The target is a KTSC domain-containing protein from unclassified Caudoviricetes: MTTTENAPATTTELDELKAGLEDGHEVWSAGDEIELDSGNVYKCVSHKQVDSRRWVSIHYVIMESPTGRFYRYVEEQPLTEYQEASGIDVSTLREVFAKEKTIRVWVER

The starting design is a 65-residue minibinder: NSPAYYMRRIKIAIKFGIIDPLKNSIEEIKEKLRERGLKLDPEGDEEIFEKILPWIMKILEKKLQ

Here is the predicted structure of the unmutated complex.
């Protein structure tokens, strides 16, 4: 093997963000930031409900890293104060990529 | 119990108006959380609350801008 490999930035950032989330850091809406002990700052670019169940809502949270990469995790929130919800599921944390979608819109002239 | 667990419990309490960290004193917040079953003892769990409170305040103060 002639190739020297460094740990991929994605793997390092996934580990760091996972640890930060487990340590109680989080974001509540787009624009919120997490500053980790390293000084690295992760910014929430999207915090949206993607599903609703009888007792909980399911949210996708997209975080932008200092290197411009994007990571998504799932957060479950209770719909009333009487439900238990699992909160942030760090096992769902993974790198994601934007895809372009063309849509037809109907406008008047 | 982990800091993420405490953050989750506190976030829900704020969401449903059980506590208001911008108005309530720290002791009022702890008392209300204890009434809701959050284990806040002086040695460990209370220290976790003190660790994450600045992060909560940062989030809430930013929302006022």

The site is acidic and lies mainly along target residues 21 to 33 and 75 to 87. Binder helices 1 and 3 meet around target W28, helix 1 also covers target P78, and helix 2 reaches target E81. All structures and effects on binding described here come from computation, not experiment. Each step makes substitutions in the template, the best design so far.

Step 1 changes P to Y at position 3, F to Q at position 16 and L to P at position 60. Binding is likely to be far poorer. In the template, these residues rest against target D23, P78 to E81, and W28, respectively. The variant cannot be placed reliably. Proline may disrupt helix 3, but its effect is not isolated.

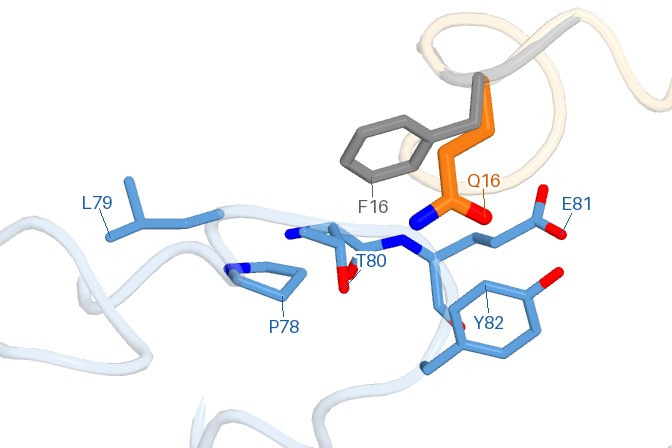
F to Q at position 16, overlaid on the earlier pose near target P78 to Y82, with the old side chain gray, the new orange and the target blue. Throughout, dashed lines are the polar contacts of just the one model drawn; the text follows the consensus of the predictions, so the two can differ.

Step 2 changes A to Y at position 4, and predicted affinity worsens greatly. The alanine, in helix 1, only grazes target L21 to G24. No dependable binding mode emerges with tyrosine, perhaps because there is too little room for a ring.

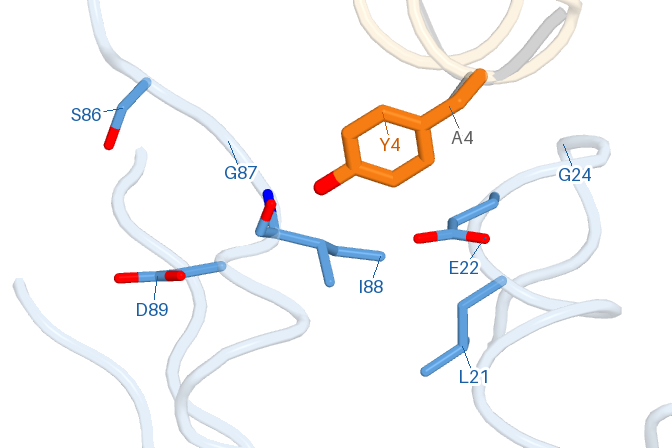
A to Y at position 4, overlaid on the earlier pose near target L21, E22 and G24.

Step 3 changes R to K at position 9, P to E at position 54 and W to R at position 55. In silico, affinity improves greatly. In helix 3, W55 lay against target G24 and H25; R55 keeps the H25 packing, hydrogen bonds to H25 and the D23 backbone, and forms a salt bridge with D23. Binder K9 pairs with target E84, where R9 had no steady partner, and binder I52 gains contact with target G24. Position 54 stays unengaged. The new charge pairs plausibly suit the acidic surface, and all three substitutions enter the template.

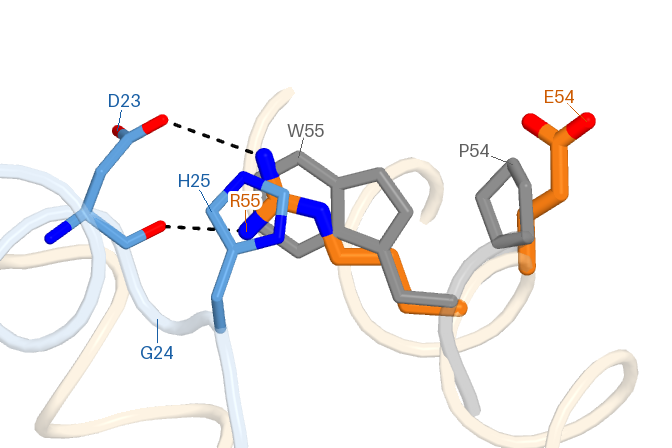
W to R at position 55 and P to E at position 54, with target D23, G24 and H25.

In step 4, the binder bearing M to Y at position 7 is predicted to stick better than the template. Like methionine, this helix 1 tyrosine lies against target G24 and E26, but it also reaches W28 and hydrogen bonds to it and to the E26 backbone. A ring with a polar tip seems well matched to this partly polar patch. Although binder K51 loses its salt bridge to target D23, Y7 is carried forward.

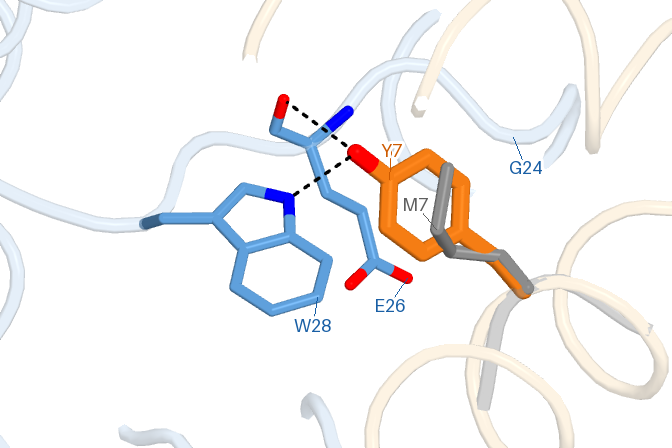
M to Y at position 7, with target G24, E26 and W28.

If K is changed to M at position 15, as in step 5, binding is likely to be comparable. The helix 1 lysine hydrogen bonds to target Q77 and the P78 backbone, whereas methionine simply leans on Q77. Packing may compensate for the lost bonds. The template keeps K15.

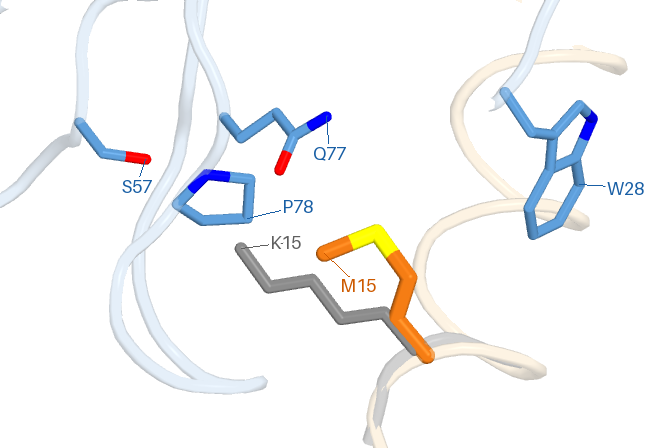
K to M at position 15, with target Q77 and P78.

Step 6 changes A to I at position 4, R to H at position 8 and I to V at position 56, and computed affinity worsens. Binder I4 settles against target L21 and E22, and binder H8 against target A85 and G87, where their predecessors made only glancing contact. Position 56 still meets target W28. These contacts do not explain the decline, and the template stands.

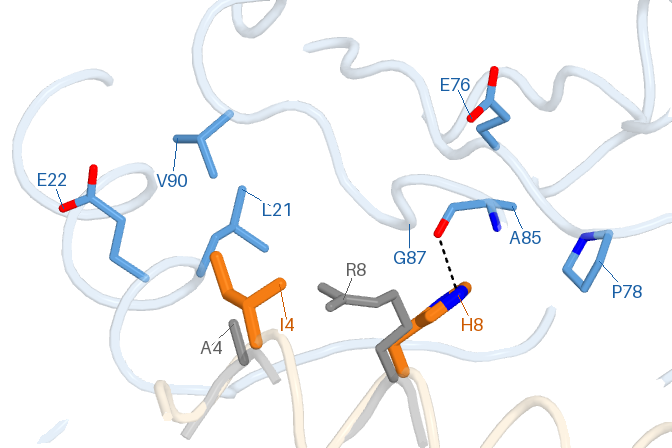
R to H at position 8 and A to I at position 4, with target L21, E22, A85 and G87.

Step 7 changes I to V at position 12 and L to F at position 22. Modelled affinity improves, and the variant becomes the template. The smaller valine preserves the helix 1 contact with target P78, while binder position 22, in a loop, has no lasting target contact before or after. Binder I18 loses touch with target E81. Nothing here clearly accounts for the gain, so neither substitution can be credited alone.

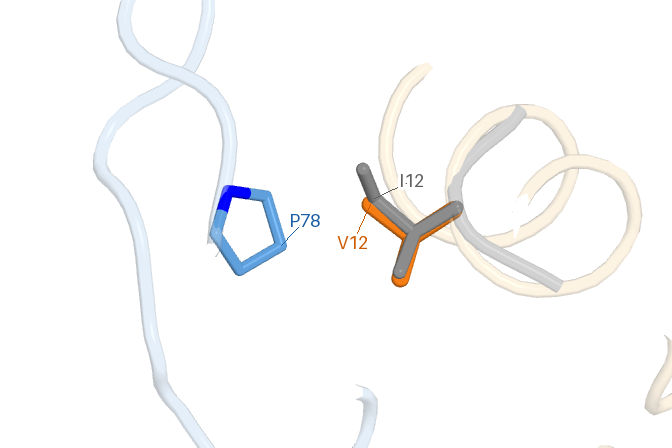
I to V at position 12, with target P78.

Step 8 changes P to S at position 3, R to N at position 55 and I to M at position 56. This binder is expected to hold far less well than the template, in which P3 meets target D23, R55 bonds to target D23 through H25, and I56 touches target W28. The variant's placement is too uncertain to assign contacts, though losing arginine's reach and charge is a plausible contributor.

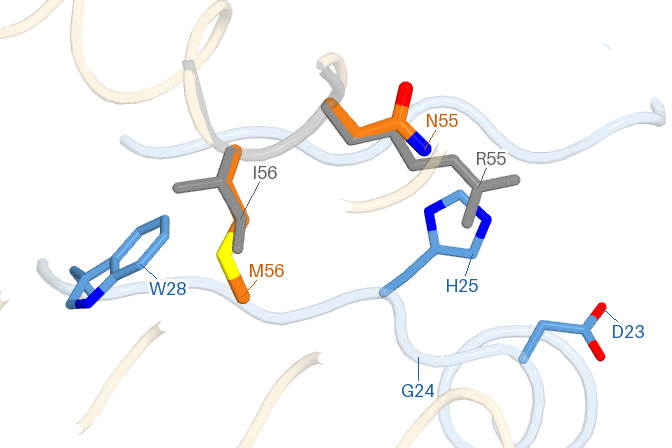
R to N at position 55 and I to M at position 56, with target D23 to H25 and W28.

With R to I at position 8, in step 9, binding is likely to be poorer. The arginine only brushes target A85 to G87. Isoleucine packs against G87, but binder K11 loses its salt bridge to target E26. A positive charge may be useful near this acidic surface even without a fixed partner.

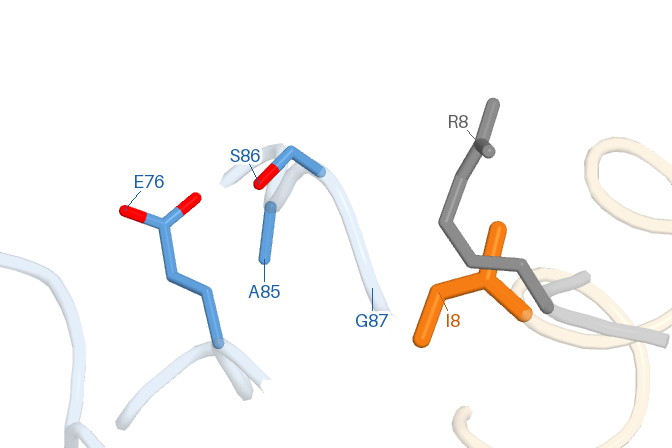
R to I at position 8, with target E76 and A85 to G87.

Step 10 changes Y to N at position 7 and K to S at position 63, and predicted affinity falls sharply. Binder N7 hydrogen bonds to target E26 and the G24 backbone but does not reach W28. In helix 3, S63 gives up the lysine's hydrogen bond to target S29 and salt bridge to D32. Either shortened side chain could be responsible.

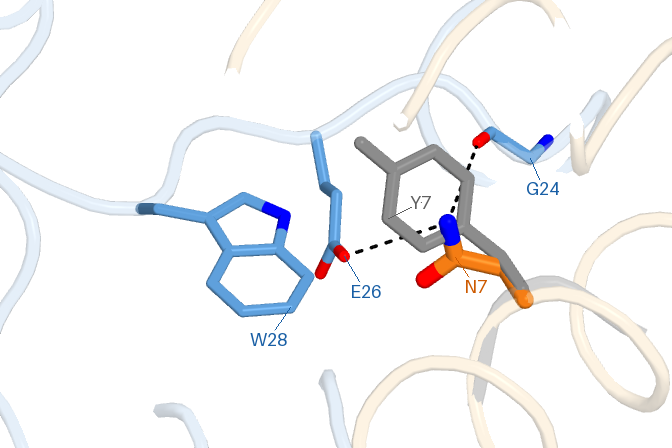
Y to N at position 7, with target G24, E26 and W28.

Step 11 changes V to L at position 12, and affinity declines in silico. Both side chains touch target P78, but with leucine, binder K15 loses its hydrogen bond to the P78 backbone. Valine and isoleucine both allow that bond, so branching close to the main chain may fit better here.

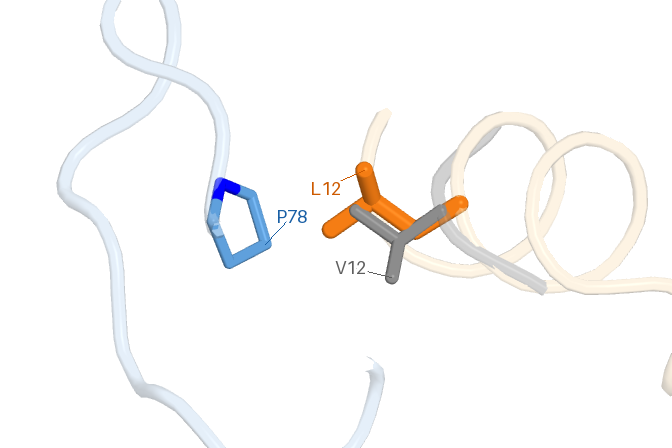
V to L at position 12, with target P78.

In step 12, the binder bearing L to E at position 60 and K to R at position 63 is predicted to stick far worse. R63 preserves the lysine's bonds to target S29 and D32. E60, however, scarcely reaches target W28, which leucine packed against, and binder I59 also loses that contact. A carboxylate in this hydrophobic cluster is the likelier cause.

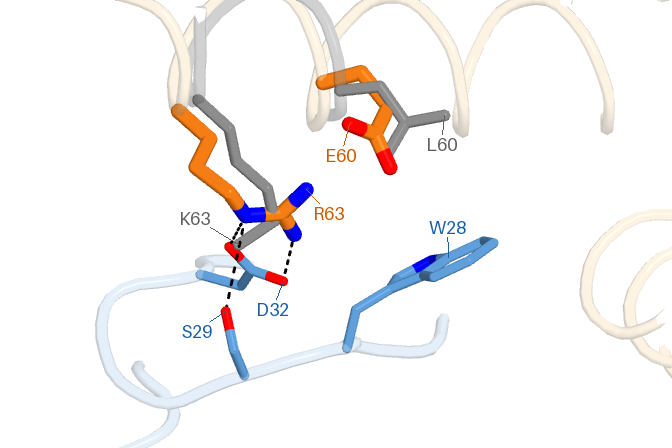
K to R at position 63 and L to E at position 60, with target W28, S29 and D32.

If K is changed to N at position 11, as in step 13, binding is likely to be much poorer. From helix 1, lysine forms salt bridges with target E26 and E75, hydrogen bonds to the V27 backbone and lies against W28. Asparagine hydrogen bonds to target E26 and W28 but cannot pair charges. This single substitution suggests that lysine's length and charge are hard to replace.

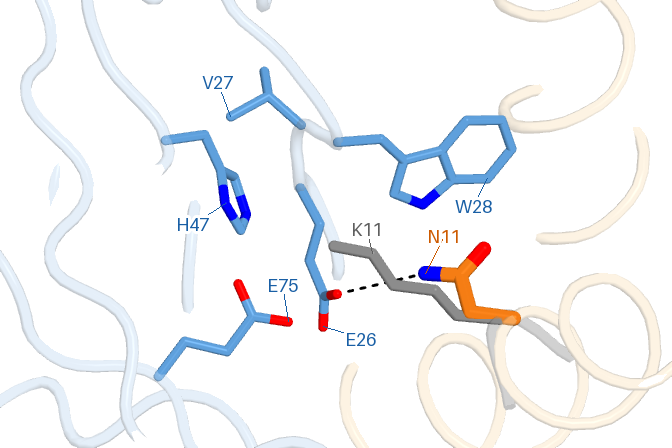
K to N at position 11, with target E26, V27, W28 and E75.

Step 14 changes R to N at position 36 and I to Y at position 52, and computed affinity drops steeply. Helix 2 loses the salt bridge from R36 to target E81, while position 52 trades packing against target G24 for a hydrogen bond to the D23 backbone. Binder Y7 also stops packing against target W28, and binder R55 loses its hydrogen bond to target H25. Lost charge and added bulk may both contribute.

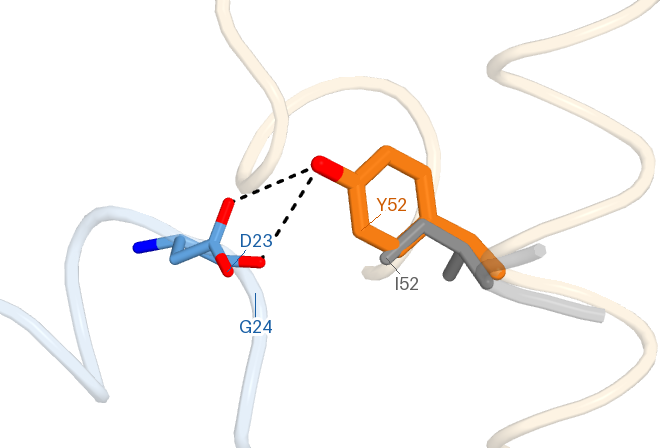
I to Y at position 52, with target D23 and G24.

Step 15 changes R to F at position 8 and V to D at position 12. Modelled affinity falls far below the template's. Binder F8 sits more firmly on target A85 to G87, and binder D12 still meets target P78, but the salt bridges from binder K9 and K11 to target E84 and E26 disappear. Making helix 1 less positive probably works against it at this acidic site.

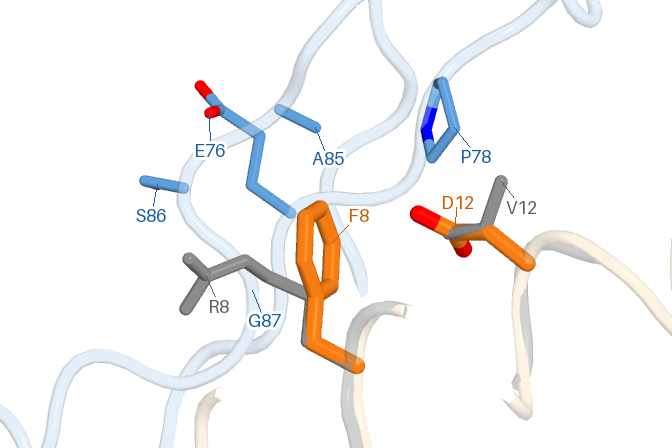
R to F at position 8 and V to D at position 12, with target P78 and A85 to G87.

In step 16, the binder bearing F to M at position 16 is expected to hold less well than the template. The helix 1 phenylalanine spans target P78 to E81, whereas methionine covers only T80 and E81, and binder K15 loses its bond to the target P78 backbone. The broad ring appears to fit this stretch better than a flexible chain.

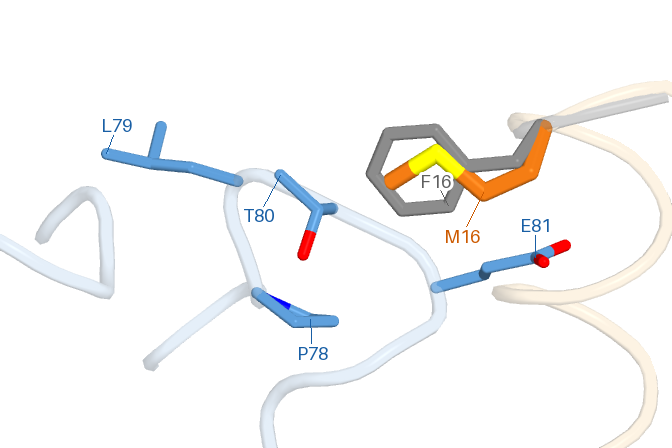
F to M at position 16, with target P78 to E81.

The best design is the template from step 7, predicted to bind far better than the start, with K9, E54 and R55 from step 3, Y7 from step 4, and V12 and F22 from step 7: NSPAYYYRKIKVAIKFGIIDPFKNSIEEIKEKLRERGLKLDPEGDEEIFEKILERIMKILEKKLQ

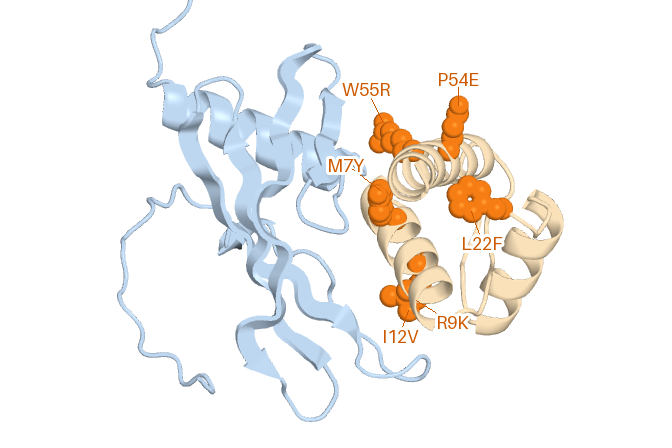
The final complex, with the target pale blue, the binder pale orange and side chains that differ from the start as orange spheres.

The predictions favor a binder that surrounds target W28 with nonpolar side chains, here I14, I56, I59 and L60, alongside a tyrosine at position 7 that both packs and hydrogen bonds. Near target P78, they favor a compact valine at position 12 and an aromatic ring at position 16, while position 15 accepts lysine or methionine. Around these patches, long positive side chains meet the acidic groups: binder K11 with target E26 and E75, and binder R55, K9, R36 and K63 with target D23, E84, E81 and D32, respectively. Of these, only K11 is tested alone.

The predictions disfavor a bulky residue at position 4, leucine at 12, methionine at 16 and loss of positive charge at 8 or 11. Less directly, the combined substitutions argue against acidic residues at 12 or 60, proline at 60, tyrosine at 52 and short polar replacements at 7, 36, 55 or 63.